Designing a minibinder for MJ1213, candidate by candidate

The target is the uncharacterized protein MJ1213 from Methanocaldococcus jannaschii.

Target sequence: MKDRKILNEILSNTINELNLNDKKANIKIKIKPLKRKIASISLTNKTIYINKNILPYLSDEEIRFILAHELLHLKYGKYHINEFEEELLFLFPNKEAILINLINKLHQKK

Starting binder sequence: SPEEYLRGMSPRELLRELLDFLLYLMSGSEPDDDDGLSDEAIEFLEELILRLVKFGEEEIPEKIIQIFQRYYPRAYRRFRRRYPFVRRFEERQ

Every structure here is predicted, and every outcome is calculated from the modelled interface rather than measured.

1. What happens when S29W/I67F puts aromatic rings in the binder's loop and fourth helix? Result: the candidate ranks lower than the starting design, which remains the baseline. Binder S29 only grazes target I41, whereas W29 lies against target L43, H73, G77 and K78. In the helix, F67 keeps target L106 but loses H107, as do the packing contacts of binder K63 and Q66. Those losses may outweigh the new loop contacts, though the two substitutions cannot be judged separately.

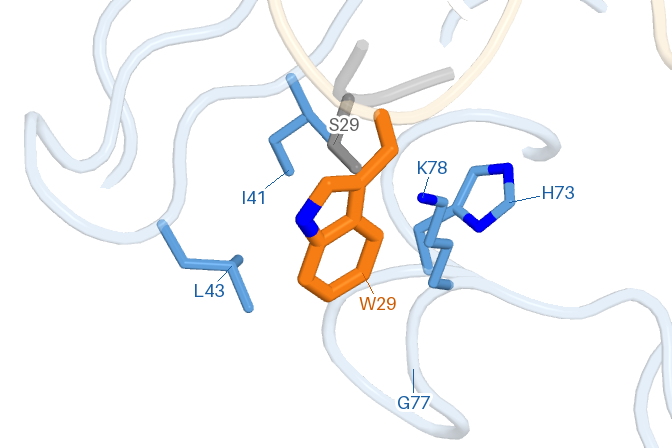
S29W beside target I41, L43, H73, G77 and K78, with the old side chain gray, the new one orange and target residues blue. Dashes in these pictures mark polar contacts in a single prediction; the text follows the consensus of the predictions, so the two can differ.

2. How does the binder respond to S27T/F55Y? Result: it ranks slightly higher, and both substitutions enter the baseline. In the loop, S27 hydrogen-bonds to target H69 and E70, while T27 keeps the H69 bond and uses its backbone to bond to target K37. Position 55, in the third helix, has no consistent target contact with either ring. It is unclear which change supplies the small gain.

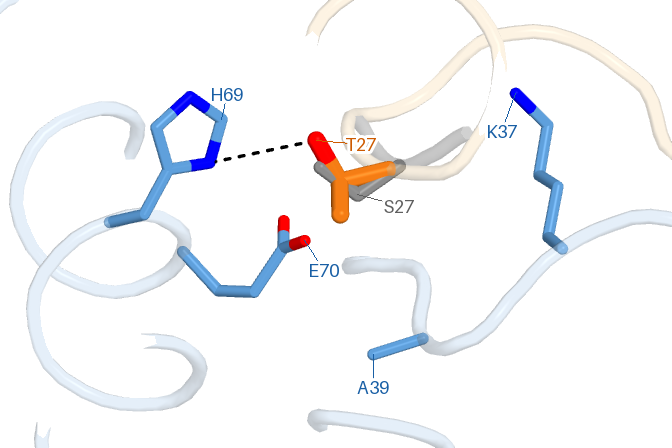
S27T with target K37, A39, H69 and E70.

3. What does R12H do in the binder's second helix? Result: the ranking is essentially unchanged, and R12 stays. Arginine's salt bridge to target E96 gives way to a hydrogen bond and packing against the same glutamate. One polar contact seems able to stand in for another here.

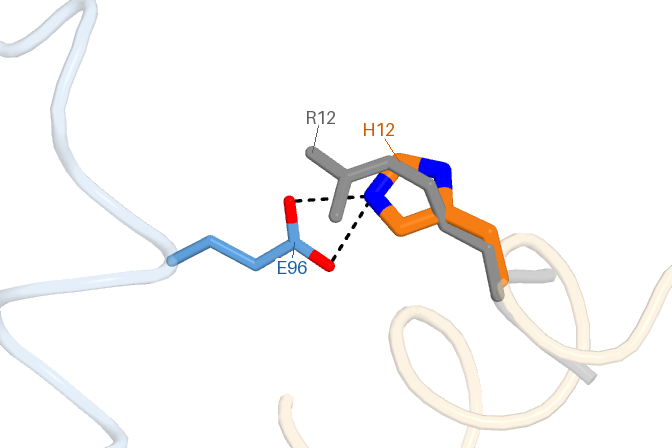
R12H next to target E96.

4. What comes of reversing a charge in the fourth helix with K63E? Result: the calculation strongly disfavors it. Binder K63 hydrogen-bonds to target N104 and rests against target H107. The E63 candidate cannot be placed reliably on the target, so its contacts are unknown. Glutamate is shorter and cannot donate lysine's hydrogen bond, which may contribute to the drop.

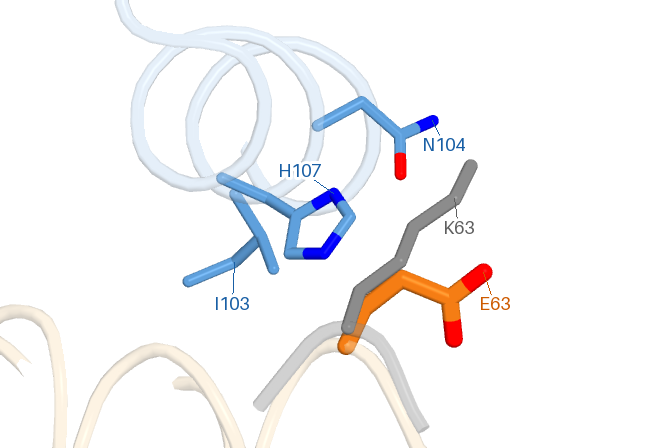
K63E with target I103, N104 and H107.

5. Does D35Y in the binder's loop make a difference? Result: it ranks about level with the baseline and is not kept. D35 only brushes target R36, and Y35 hydrogen-bonds to it through the backbone, an interaction that needs no ring. Gains elsewhere, such as binder M26 against target I103, may offset losses such as the bond from binder G28 to target E70.

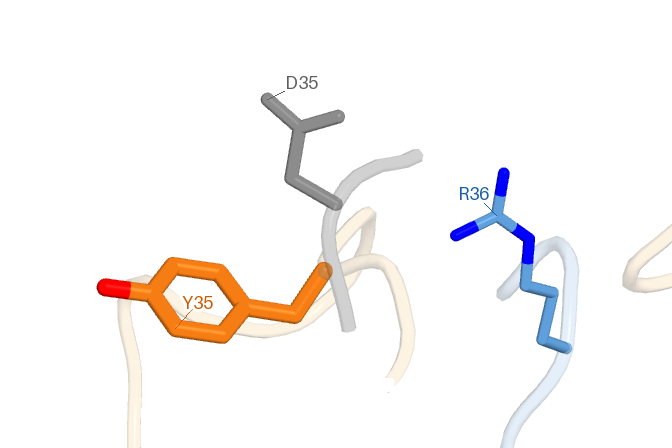
D35Y near target R36, with the old binder overlaid on the new pose.

6. How does L23H fare in the second helix? Result: the candidate ranks far lower. Both side chains sit against target F65, H69 and L99, and histidine even adds a hydrogen bond to H69. Binder T27, however, loses its bonds to target H69 and K37 and bonds to E70 instead. This largely hydrophobic patch probably suits leucine because burying a polar ring costs interactions with water that a new hydrogen bond may not repay.

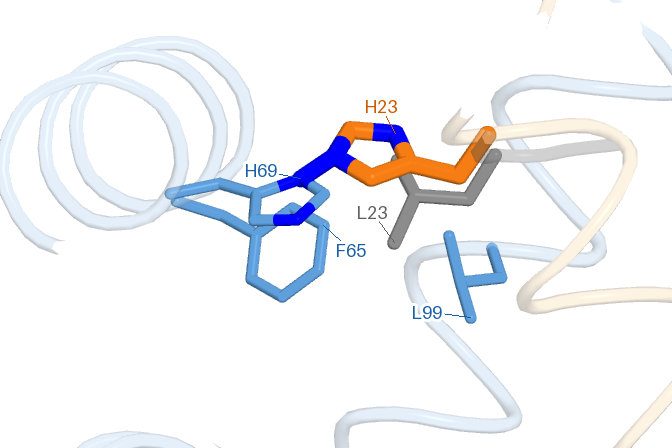
L23H among target F65, H69 and L99.

7. What about L19K, one helical turn away? Result: it is disfavored by the calculation. Binder L19 touches target E96, L99, I100 and I103. Lysine still reaches both isoleucines and forms a salt bridge with E96, but gives up L99. A branched nonpolar side chain appears to be worth more against this target helix than an added charge pair.

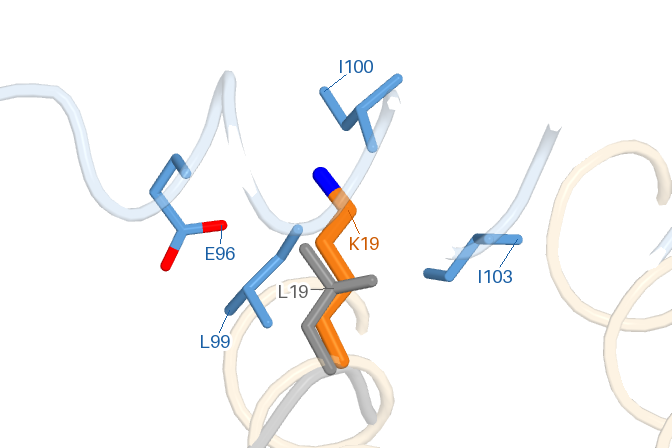
L19K facing target E96, L99, I100 and I103.

8. What follows when G28L gives a loop glycine a side chain? Result: the design ranks lower. The backbone of binder G28 hydrogen-bonds to target E70 and to the backbone of I41, on a target strand. L28 makes neither bond and bonds to target K37 instead. Glycine's small size and flexibility probably let the loop approach the strand closely.

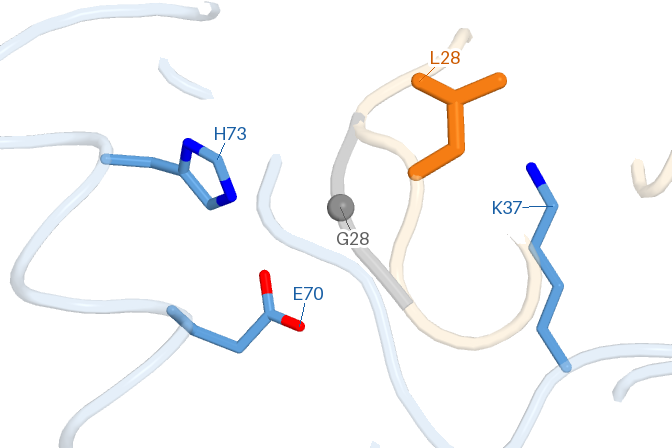
G28L with target K37, E70 and H73.

9. Where does S29V land? Result: it roughly ties with the baseline, so serine stays. Binder S29 has only glancing contact with target I41 and K78, while valine settles against target I41, L43 and H73. Meanwhile, binder R70 loses hydrogen bonds to the backbone of target L106 and H107. The extra nonpolar contact is not enough to lift this candidate.

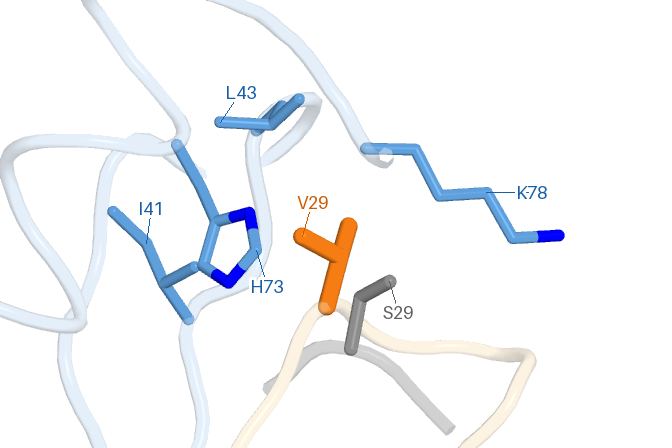
S29V beside target I41, L43, H73 and K78.

10. What is the effect of R16Y in the second helix? Result: the calculation disfavors it. Binder R16 hardly reaches target E96, whereas tyrosine both lies against it and hydrogen-bonds to it. The cost may arise elsewhere, since binder L19 loses contact with E96, and binder T27 and G28 lose their bonds to target H69 and E70, respectively.

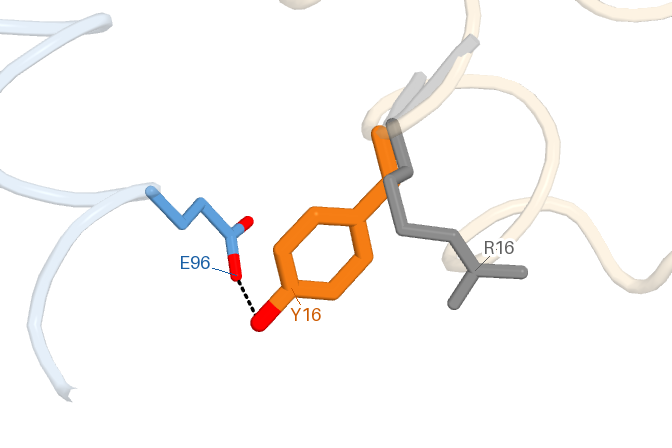
R16Y next to target E96.

11. What if T27S restores the binder's original serine? Result: the ranking holds about steady, and the baseline keeps T27. Serine retains the bonds to target K37 and H69 and adds one to E70. With binder Y55 present in both designs, threonine shows no clear advantage, so the small gain in candidate 2 cannot confidently be assigned to it.

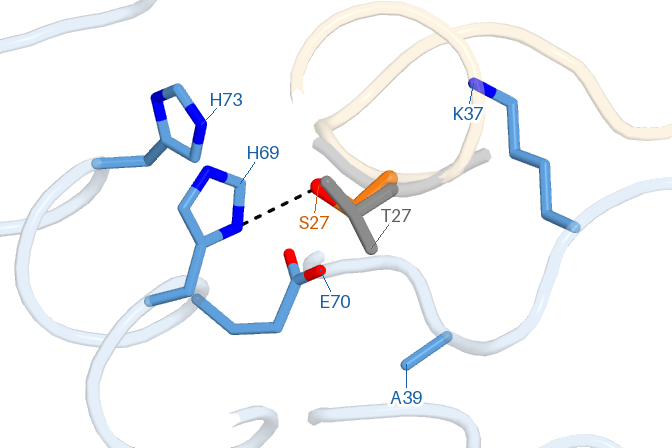
T27S with target K37, A39, H69, E70 and H73.

12. How does the binder's loop take to D32F? Result: this candidate ranks lower. D32 nestles against target L34, K35 and K37 and hydrogen-bonds to the backbone of K35 and R36. Phenylalanine touches target R36 and K37 but makes none of those bonds. A carboxylate likely suits this positively charged target loop because it can accept hydrogen bonds from backbone NH groups.

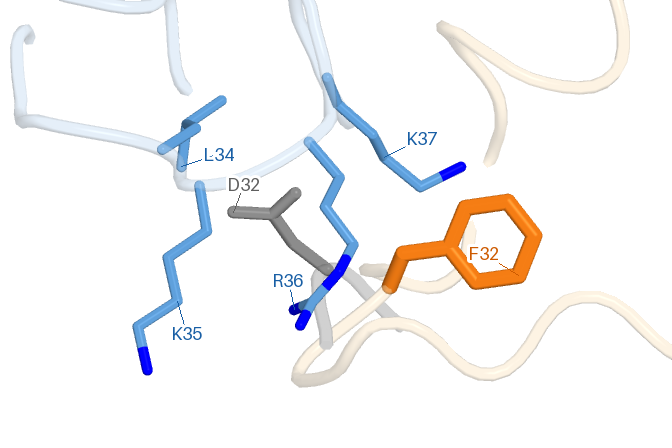
D32F against target L34, K35, R36 and K37.

13. What does I60K change in the fourth helix? Result: the design ranks far lower. Binder I60 only skims target I100, and lysine finds no lasting partner, so the direct contacts do not explain a drop this large. Binder L19 and L22 lose contact with target E96 and I103, respectively, hinting that isoleucine may help hold the binder's helices in position.

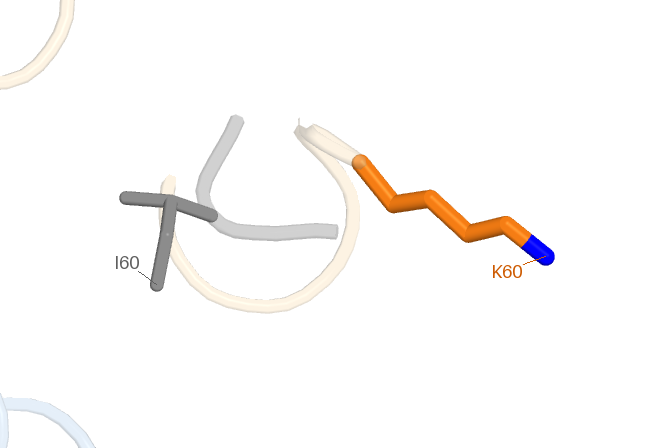
I60K, with the old binder overlaid on the new pose and no target residue near enough to draw.

14. How does proline compare with serine in S29P? Result: it is favored by the calculation and joins the baseline. Where serine made only faint contact, P29 fits against target I41, L43, H73 and K78. New backbone hydrogen bonds also link binder M26 to target A39 and binder G28 to target K37. Valine reached much of the same patch without a gain, so proline's restriction of the loop's shape may be what matters.

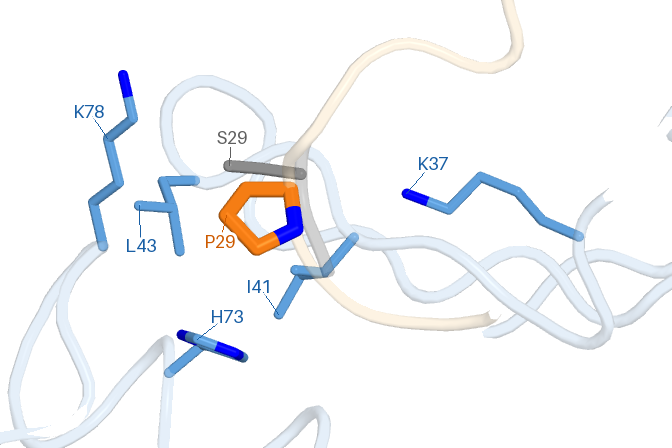
S29P with target K37, I41, L43, H73 and K78.

15. What does T27S do now that binder P29 is in place? Result: there is no appreciable change in rank, and T27 stays. Both residues hydrogen-bond to target H69 and, through their backbone, to target K37. Although binder M26 loses its packing with target I38 and its bond to A39, either small hydroxyl side chain seems adequate.

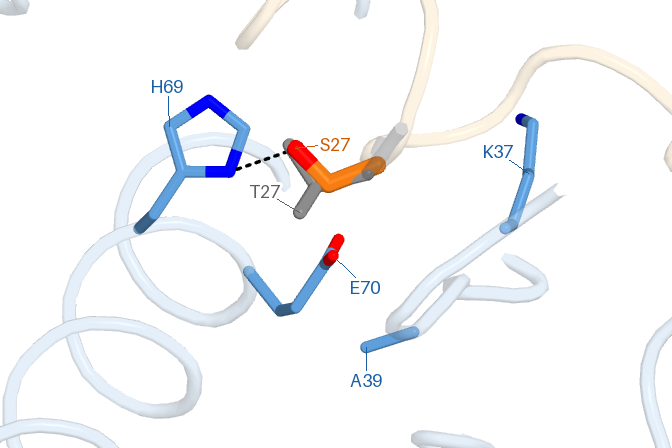
T27S near target K37, A39, H69 and E70.

16. What happens with two tyrosines, M26Y/G28Y, where the second helix meets the loop? Result: the pair is strongly disfavored. Y26 keeps methionine's contacts with target I38 and L106 but loses the backbone bond to A39. Y28 reaches target K78 while giving up glycine's bonds to I41 and E70, and binder P29 loses contact with I41. The lost glycine bonds echo G28L, though either tyrosine could contribute to the fall.

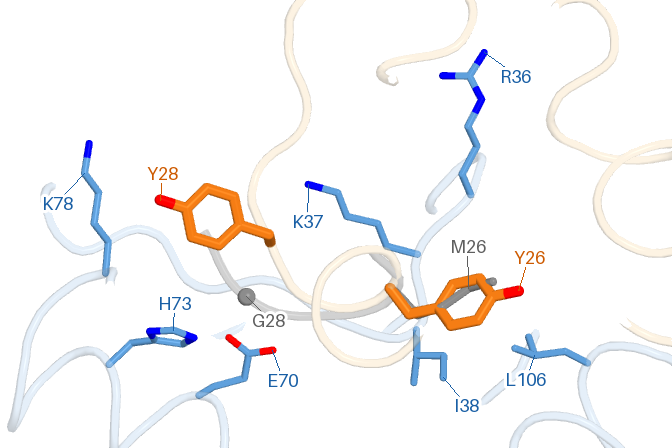
M26Y/G28Y among target R36, K37, I38, E70, H73, K78 and L106.

17. What comes of shortening a loop side chain with E30A? Result: the candidate ranks slightly higher and becomes the baseline. Alanine preserves the backbone hydrogen bond to target K37 and drops glutamate's salt bridge to target K78. That bridge appears dispensable, but the contacts do not show why removing it helps.

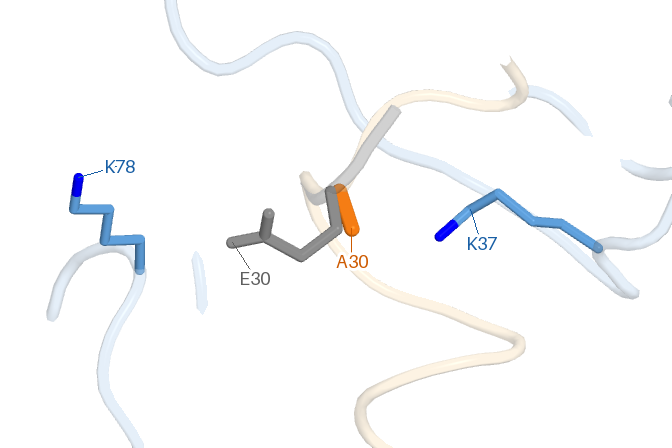
E30A with target K37 and K78.

18. How does D32E/Y71V fare, with changes in the loop and fourth helix? Result: it ranks lower. E32 keeps aspartate's hydrogen bonds to the backbone of target K35, R36 and K37, with some packing shifted from K37 to R36. Binder Y71 spans target R36 and L106, whereas valine touches and bonds to R36 alone. Binder M26 and T27 also lose backbone bonds to target A39 and K37. The longer acid, the missing ring or both could be responsible.

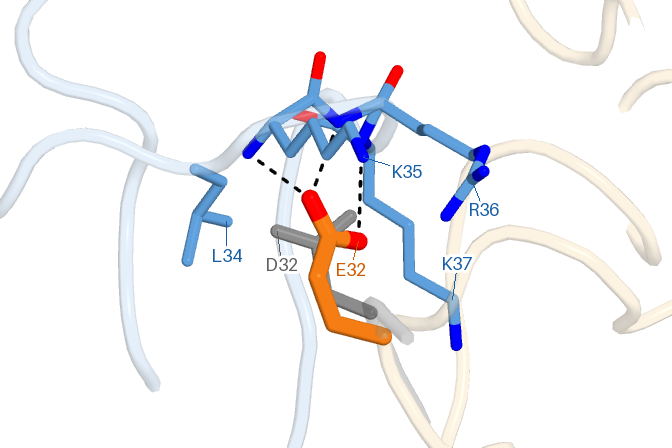
D32E beside target L34, K35, R36 and K37.

19. Does exchanging one positive residue for another with R70K matter? Result: the calculation slightly disfavors it, and R70 stays. From the binder's fourth helix, both residues hydrogen-bond to the backbone of target K109. Lysine also sits close to target K110, so repulsion between like charges may account for the small loss.

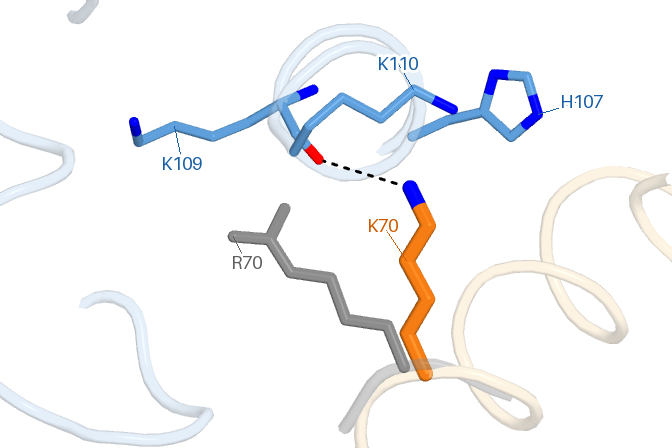
R70K near target H107, K109 and K110.

The best design overall is candidate 17, which carries S27T/S29P/E30A/F55Y. It ranks far higher than the starting binder, and its interface is predicted with moderate confidence.

Final binder sequence: SPEEYLRGMSPRELLRELLDFLLYLMTGPAPDDDDGLSDEAIEFLEELILRLVKYGEEEIPEKIIQIFQRYYPRAYRRFRRRYPFVRRFEERQ

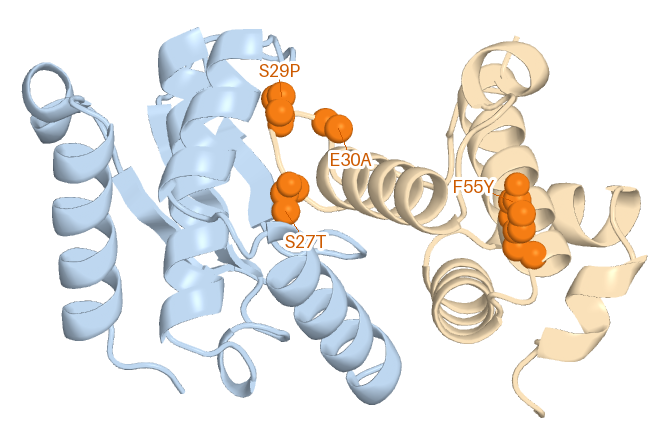
The final complex, with the target pale blue, the binder pale orange and side chains that differ from the start as orange spheres.

So what does MJ1213 want from a binder? The predictions favor a nonpolar face on the second helix, where binder L19, L22, L23 and M26 cover target I38, F65, H69, L99, I100, I103 and L106. Leucine is preferred over lysine at 19 and histidine at 23, despite the polar bonds those replacements add. On the fourth helix, the favored design keeps a hydrophobic I60, K63 against target N104 and H107, I67 and Y71 against target L106, and R70 at the backbone of target K109.

In the binder's loop, the predictions favor compact residues that support backbone hydrogen bonding. That means threonine or serine at 27 for target H69, glycine at 28 for target I41 and E70, proline at 29 against target I41, H73 and K78, and aspartate at 32 for the backbone of target K35 to K37. Alanine has a slight edge at 30, while positions 12 and 35 tolerate the replacements tried.

The clearest changes to avoid, by these calculations, are L23H, I60K, K63E and the bulky M26Y/G28Y pair. Across the interface, an added ring or salt bridge is a poor guide to predicted binding unless the existing hydrophobic packing and backbone bonds are weighed alongside it.